The target is a putative MarR family transcriptional regulator from Methanocella. Its site is largely helical, mixing hydrophobic and charged side chains beside a short loop, and the binder is a nanobody.

Target sequence: MAKFILVMVFLIEQRWSYYIGKDLEEDGITTKQWLMALVIANGFKHAPSIQEVADAMSTTHQNVKQIASGMERQGLMRLERDEKNKRIIRLRVTEHCFRLFKSREEGDVRAVLSMFENISDDELRALFNVIAKMEHRADELYEGAKAMRKAKEC

Starting nanobody: QVQLQESGGGLVQPGGSLRLSCAASGFNFRVYIMNWVRQAPGEGREWVSSILGGAGVTYYADSVKGRFTIARDNVKNTLYLLMDSLKSDDTAVYYCARSYFFVRYSQNLFSSWGQGTQVTVSS

Predicted structure:
Amino acid sequence: MAKFILVMVFLIEQRWSYYIGKDLEEDGITTKQWLMALVIANGFKHAPSIQEVADAMSTTHQNVKQIASGMERQGLMRLERDEKNKRIIRLRVTEHCFRLFKSREEGDVRAVLSMFENISDDELRALFNVIAKMEHRADELYEGAKAMRKAKEC
Amino acid sequence: QVQLQESGGGLVQPGGSLRLSCAASGFNFRVYIMNWVRQAPGEGREWVSSILGGAGVTYYADSVKGRFTIARDNVKNTLYLLMDSLKSDDTAVYYCARSYFFVRYSQNLFSSWGQGTQVTVSS
């Protein structure tokens, strides 16, 4: 059963990413840009550094900088040097980006309802609890793999 | 038209209880995250509690854990906040807010707000 669930999770991710990505493209934003905006706005009390976002998203400083720079050109992100350490770049989601989130909200809700059609509230609650356990375990495995890679490089 | 209307505020003595209500209309209530946010005099808005839609999973600020209970009625489209063991520090205007995402820090992610209801805890 677990192997079948694993395969289904990968396939679901690919199919949902296609569906969501096409809808976001109508507003000129990529799924990665959208997710980065949410992580920055919702995952940090104060404007995070590029490295803090890279750690939070399990990606590289270079990848975060590339995506954020693209967003800045679109008016969705502001890249600002830290007041105390000019080597650090802080990332701030713009008011324009928040207006885009709000303008899309009703459509995004309908899309998610379509994705979970025929799933009961009880099934959603059970799924949420299982996914939370899986995500926690996936994070442990990811951090362990990173630690082993660093030890091998030493 | 999205509408959120809070009620149930008032004056209460320390250690007392209140139940706040928020009547919702103009949207599919059960699929949104519903939130309580408060604003004490001279302070910024402070997130209090959230409840997810279909699953009903609840979250609380540390300052209110064990004293406040958030609940929703998806049939009546009503959000509740049951406040027990009230302290003077709980004196604030309490707002009902909806969001599509779980909001931790940026209140710009709340898409709609009510007018607020005053809670005053005073001896």
């Amino acid at each position: 059963m677990a192997k079948f669930i694993l395969v289904m999770v990968f396939l679901i991710e690919q199919r949902w990413s296609y569906y969501i990505g096409k809808d976001l493209e109508e507003d000129g934003i990529t799924t990665k840009q959208w997710l980065m905006a949410l992580v920055i706005a919702n995952g940090f009390k104060h404007a995070p550094s590029i490295q803090e976002v890279a750690d939070a998203m399990s990606t590289t400083h270079q990848n975060v900088k590339q995506i954020a720079s693209g967003m800045e050109r679109q008016g969705l992100m502001r890249l600002e040097r830290d007041e105390k350490n000019k080597r650090i770049i802080r990332l701030r989601v713009t008011e324009h980006c928040f207006r885009l989130f709000k303008s899309r909200e009703e459509g995004d809700v309908r899309a998610v309802l379509s994705m979970f059609e025929n799933i009961s509230d009880d099934e959603l609650r059970a799924l949420f609890n299982v996914i939370a356990k899986m995500e926690h375990r996936a994070d442990e495995l990811y951090e362990g793999a990173k630690a082993m890679r660093k030890a091998k490089e030493c | 038209q999205v509408q959120l209307q809070e009620s149930g505020g008032g004056l209460v003595q320390p250690g007392g209880s209140l139940r706040l209500s928020c009547a919702a209309s103009g949207f599919n209530f059960r699929v949104y995250i519903m939130n309580w946010v408060r604003q004490a005099p001279g302070e910024g808005r402070e997130w209090v509690s959230s409840i997810l839609g279909g699953a009903g999973v609840t979250y609380y600020a540390d300052s209110v854990k064990g004293r406040f209970t958030i609940a929703r009625d998806n049939v009546k489209n009503t959000l509740y906040l049951l406040m027990d063991s009230l302290k003077s520090d709980d004196t604030a205007v309490y707002y009902c807010a909806r969001s599509y995402f779980f909001v931790r820090y940026s209140q710009n992610l709340f898409s709609s707000w009510g007018q607020g209801t005053q809670v005053t805890v005073s001896s």

Numbering runs sequentially along each chain rather than by an antibody scheme, and all substitutions are in the nanobody's binding loops, CDR1 to CDR3. Structures and binding effects alike are model predictions, so experiments might show otherwise.

What happens on changing tyrosine 100 to phenylalanine and arginine 104 to serine, both in CDR3?

Predicted binding is improved, and this variant becomes the current lead. Without its hydroxyl, ring 100 still lies against target Glu105, Asp108, Val109 and Val112, suggesting that nonpolar packing is what counts. Position 104 gives up a backbone hydrogen bond to target Asn42, while binder Phe101 gains one. Neither substitution can be credited alone.

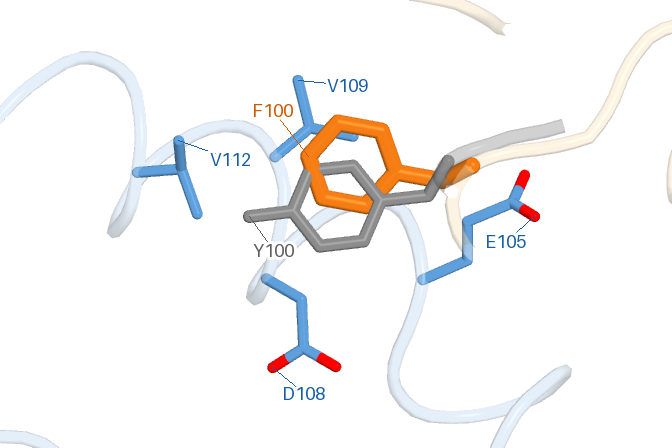
Tyrosine 100 (gray) to phenylalanine (orange), with target Glu105, Asp108, Val109 and Val112 (blue). Here and below, any dashes link polar atoms that lie close in one sampled model; the discussion ignores those that don't recur across predictions.

How does the lead respond to tyrosine 32 to isoleucine in CDR1, with phenylalanine 100 to isoleucine?

It is predicted to bind far more weakly. Both rings rest on target Glu105 and Val109 in the lead, and branched side chains may cover that helix poorly. The variant has no reliable placement to confirm this.

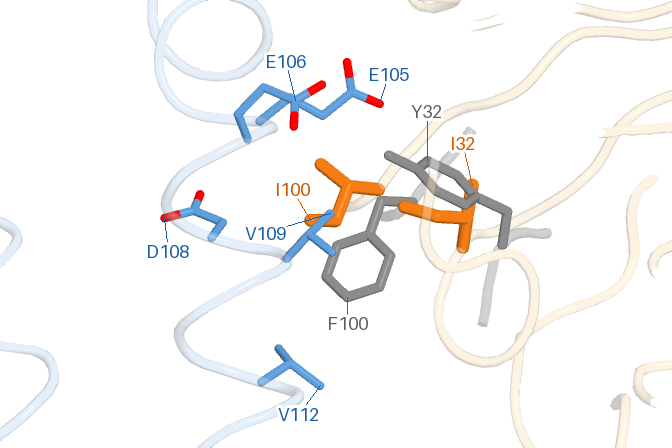
Tyrosine 32 and phenylalanine 100 to isoleucine, near target Glu105 and Val109.

What about tyrosine 32 to phenylalanine with phenylalanine 100 to histidine?

This variant underperforms in silico. The binder shifts: its Phe32 touches only target Val109, and its His100 leaves target Val109 and Val112 to hydrogen-bond with the backbone of target Phe101. A polar ring may suit the valines less well.

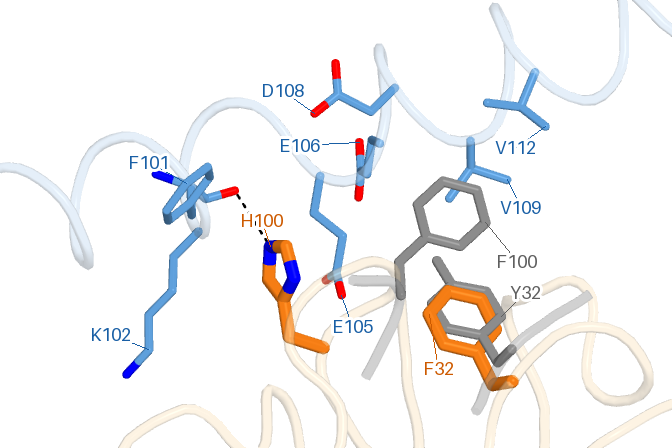
Tyrosine 32 to phenylalanine and phenylalanine 100 to histidine, with target Phe101, Glu105 and Val109.

What follows from phenylalanine 101 to tyrosine and phenylalanine 102 to alanine in CDR3?

The pair is expected to enhance affinity and is carried forward. Binder Tyr101 loses contact with target Trp34 but still packs against Leu38 and Phe101, adding hydrogen bonds to target Asp108 and the Phe101 backbone. Those bonds may outweigh the packing that position 102 surrenders on target Leu38, Ala41, Phe98 and Phe101, although the effects are not separated.

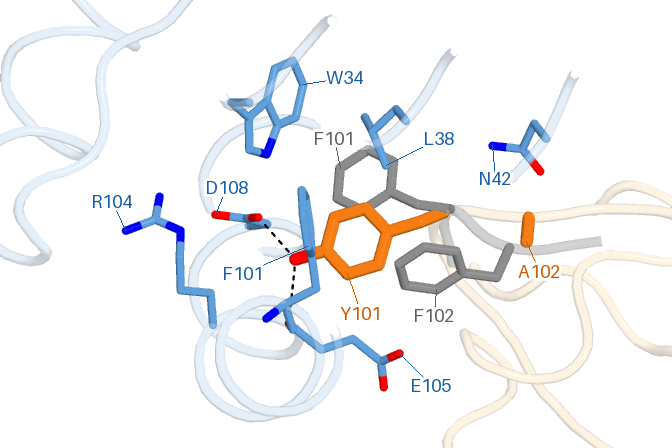
Phenylalanine 101 to tyrosine and phenylalanine 102 to alanine, with target Leu38, Phe101 and Asp108.

How do arginine 98 to aspartate, phenylalanine 100 to glutamine and tyrosine 105 to tryptophan fare in CDR3?

Predicted binding is greatly reduced, and no dependable complex emerges. The lead's Arg98 forms a salt bridge with target Glu105, which aspartate would probably repel. Also removed are ring 100 and Tyr105, which hydrogen-bonds to the target backbone from Asn42 to Phe44.

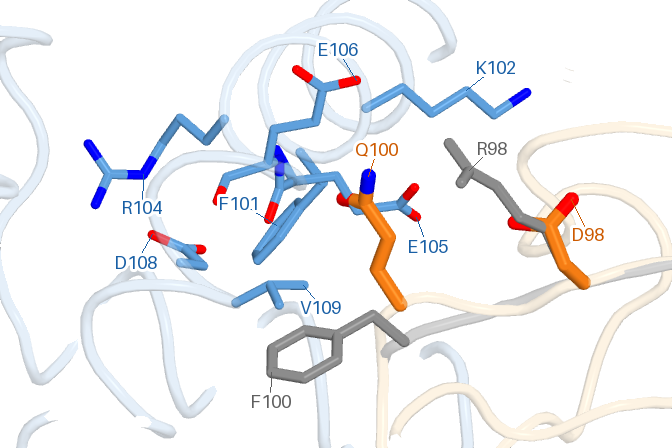
Arginine 98 to aspartate and phenylalanine 100 to glutamine, overlaid on the lead's pose near target Glu105.

And arginine 98 to isoleucine, tyrosine 101 to leucine and leucine 109 to asparagine?

This variant is far inferior by the score, with its position unresolved. Isoleucine cannot keep the salt bridge, leucine lacks the hydroxyl of binder Tyr101, and asparagine puts a polar group where binder Leu109 meets target Phe98 and Phe101. Any of these could contribute.

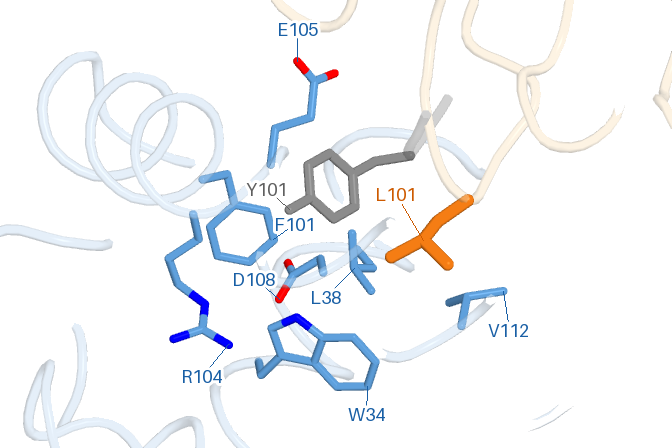
Tyrosine 101 to leucine, among target Trp34, Leu38, Phe101 and Asp108.

What comes of tyrosine 32 to serine with tyrosine 101 to histidine?

Much weaker binding is predicted, without a trustworthy structure. Serine is probably too small to cover target Glu105 and Val109, and histidine may not reach the partners that tyrosine finds in target Asp108 and the Phe101 backbone.

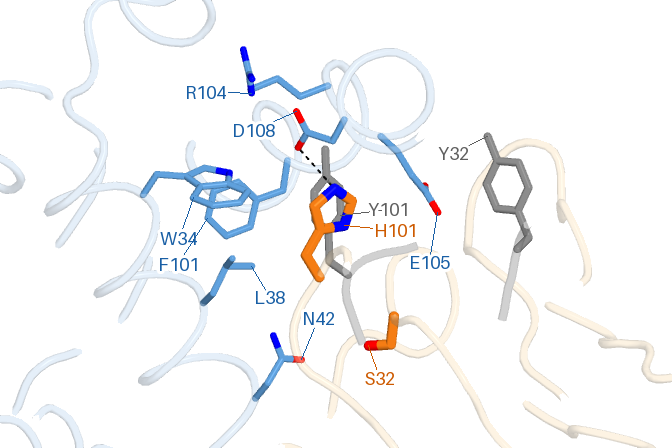
Tyrosine 32 to serine and tyrosine 101 to histidine, with target Phe101, Glu105 and Asp108.

What if the substitutions are tyrosine 101 to arginine, alanine 102 to glutamine and asparagine 108 to phenylalanine?

They are expected to reduce affinity sharply, and the new contacts are uncertain. Arginine could in principle pair with target Asp108, but it replaces a ring seated on target Leu38 and Phe101. The other changes add bulk, including where binder Asn108 touches target Phe98 and makes a backbone hydrogen bond to Lys102.

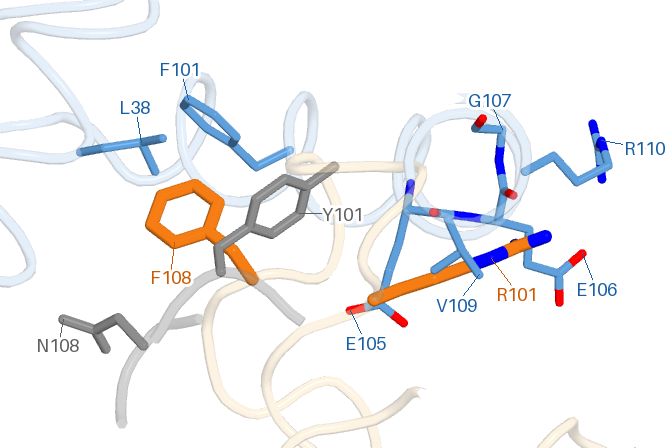
Tyrosine 101 to arginine and asparagine 108 to phenylalanine, overlaid on the lead's pose with target Leu38 and Phe101.

How does tyrosine 32 to arginine combine with asparagine 108 to phenylalanine?

The combination underperforms heavily in silico and cannot be placed with confidence. Losing the ring on target Glu105 and Val109 may be costly, or the new phenylalanine may crowd target Phe98.

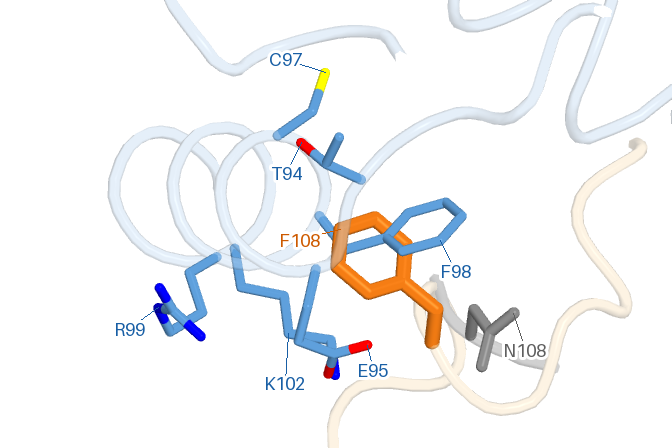
Asparagine 108 to phenylalanine, overlaid on the lead's pose beside target Phe98 and Lys102.

What is the effect of alanine 102 to proline and tyrosine 105 to phenylalanine?

Predicted binding is reduced. Proline, like alanine, only grazes target Asn42. Binder Phe105 still lies along the target loop but loses tyrosine's hydrogen bonds to the backbone of Asn42, Gly43 and Phe44, and binder Ser106 loses its bond to target Ala41. The missing hydroxyl or a stiffened CDR3 could be responsible.

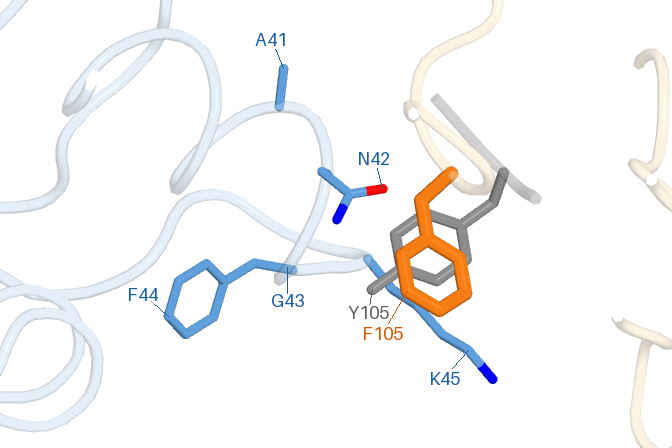
Tyrosine 105 to phenylalanine, beside target Asn42, Gly43, Phe44 and Lys45.

What about glycine 54 to asparagine in CDR2 and serine 99 to phenylalanine in CDR3?

The variant is predicted to bind far more weakly and has no convincing bound arrangement. In the lead, Gly54 makes no lasting contact and Ser99 just brushes target Glu105, so the contacts do not explain the result.

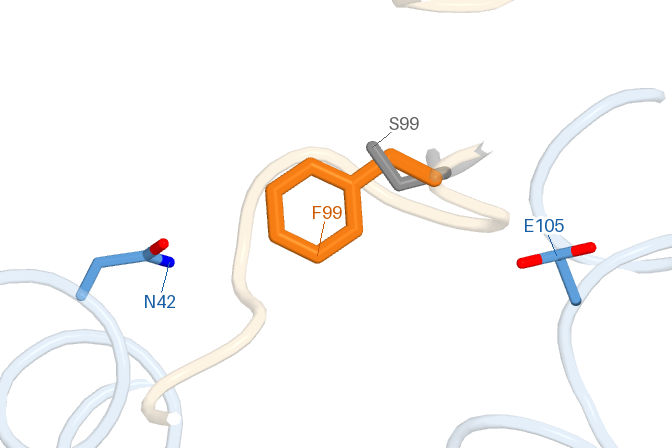
Serine 99 to phenylalanine, overlaid on the lead's pose with target Asn42 and Glu105.

How do tyrosine 32 to phenylalanine, glycine 54 to valine and valine 103 to serine fare together?

They outperform the current lead in silico, and all three are kept. Binder Val54 now packs against target Asp121 and makes a backbone hydrogen bond to Arg125, while binder Leu52 and Ala55 settle on target Phe128. Ring 32 keeps its contacts, and position 103 in CDR3 remains peripheral. The broader CDR2 contact is a plausible cause, though it is not isolated.

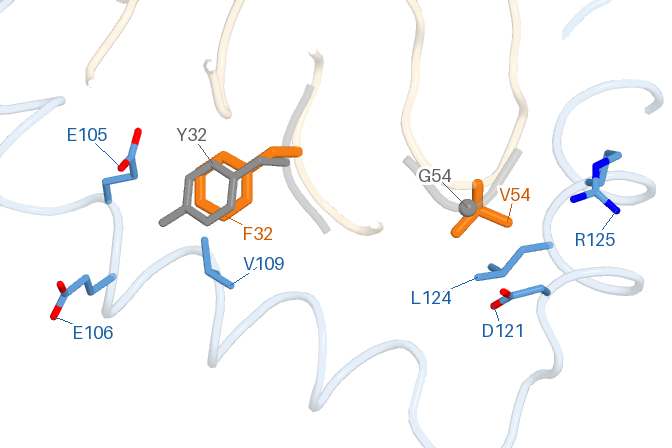
Tyrosine 32 to phenylalanine and glycine 54 to valine, with target Val109, Asp121 and Arg125.

What happens with phenylalanine 32 to proline and valine 54 to isoleucine?

Expected affinity falls steeply, and the binding geometry is unclear. Proline removes the ring from target Glu105 and Val109 and may distort CDR1, while isoleucine may fit less well than valine beside target Asp121.

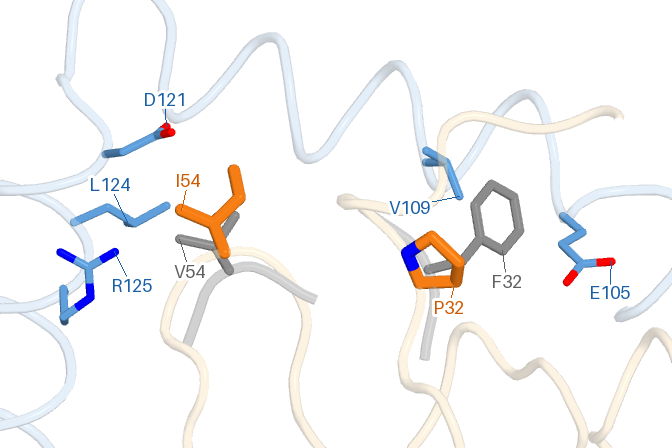
Phenylalanine 32 to proline and valine 54 to isoleucine, with target Val109, Asp121 and Arg125.

And asparagine 108 to valine with leucine 109 to isoleucine?

Predicted binding is much reduced. Binder Val108 still touches target Phe98 but lacks the backbone bond to Lys102, and binder Ile109 loses most of leucine's packing on target Phe98 and Phe101. Binder Tyr101 and Ser106 also lose bonds to the target backbone. Both new side chains branch close to the main chain, which may reshape CDR3.

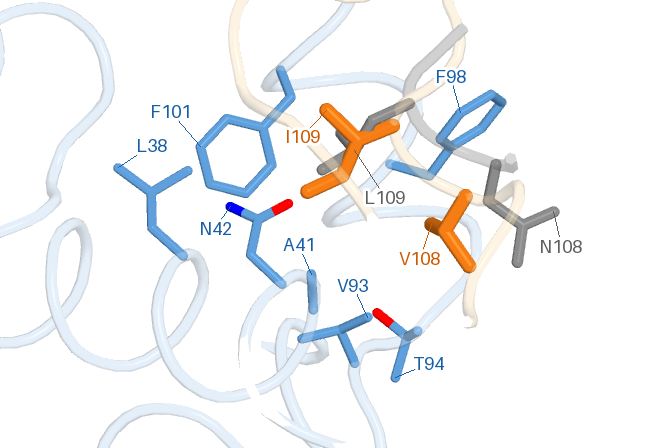
Asparagine 108 to valine and leucine 109 to isoleucine, near target Ala41, Phe98 and Phe101.

What follows from arginine 98 to serine and phenylalanine 100 to tyrosine?

The variant is far inferior in silico. The salt bridge to target Glu105 disappears, ring 100 loses contact with target Val112, and binder Tyr101 loses its bond to the target Phe101 backbone. The missing charge pair is a likely contributor, though tyrosine may share the blame.

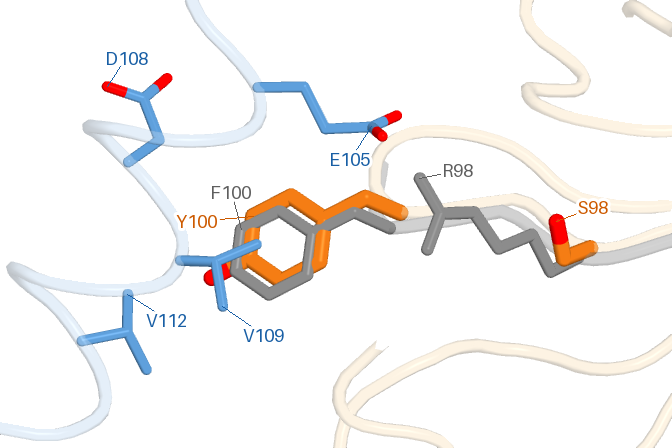
Arginine 98 to serine and phenylalanine 100 to tyrosine, with target Glu105 and Val112.

How does the lead respond to alanine 55 to aspartate, phenylalanine 100 to aspartate and serine 106 to isoleucine?

It is predicted to bind much more weakly, with no settled orientation. Aspartate 100 would face the target's acidic Glu105 and Asp108, and aspartate 55 its nonpolar Phe128, both probably unfavorable. Isoleucine cannot supply serine's hydrogen bond to the target Ala41 backbone.

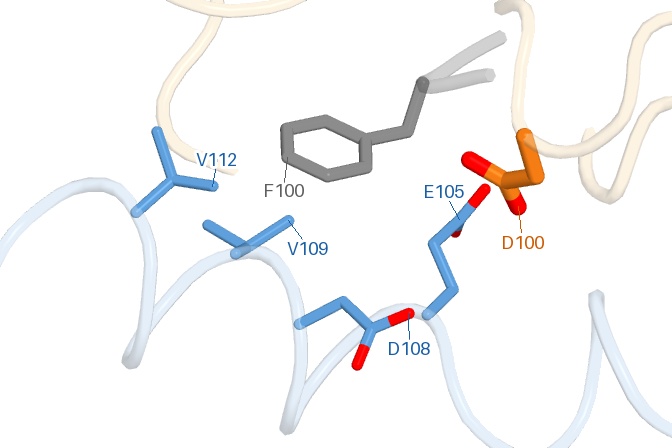
Phenylalanine 100 to aspartate, overlaid on the lead's pose near target Glu105 and Asp108.

The best design overall carries Phe32, Val54, Phe100, Tyr101, Ala102, Ser103 and Ser104. It far outperforms the start in silico, and its interface is modelled with moderate confidence.

Final nanobody: QVQLQESGGGLVQPGGSLRLSCAASGFNFRVFIMNWVRQAPGEGREWVSSILGVAGVTYYADSVKGRFTIARDNVKNTLYLLMDSLKSDDTAVYYCARSFYASSYSQNLFSSWGQGTQVTVSS

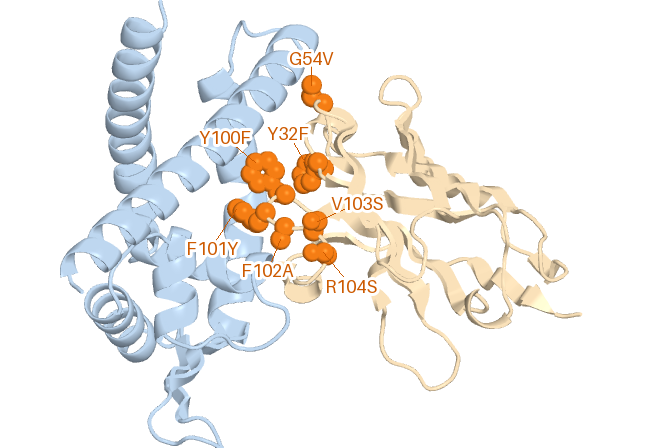
The final complex, with the target pale blue, the binder pale orange and the substituted side chains as orange spheres.

What, then, does this target want from a binder?

The predictions favor aromatic rings at binder positions 32 and 100, phenylalanine in the best design, over target Glu105 and Val109, with binder Arg98 pairing with that glutamate. At binder position 101 they favor tyrosine, which both packs and hydrogen-bonds. Binder Asn108 and Leu109 cover target Phe98, while binder Tyr105 and Ser106 meet the target from Ala41 to Lys45. At the other end, nonpolar binder Leu52, Ala55 and Val57 lie on target Phe128, and binder Val54 and Arg30 engage target Asp121. Small residues suffice at binder positions 102 to 104.

The predictions disfavor variants that remove those rings or the salt bridge, put polar or acidic residues at binder position 100, or bring bulky or beta-branched replacements to 108 and 109. Because every variant combines substitutions, each preference remains an inference.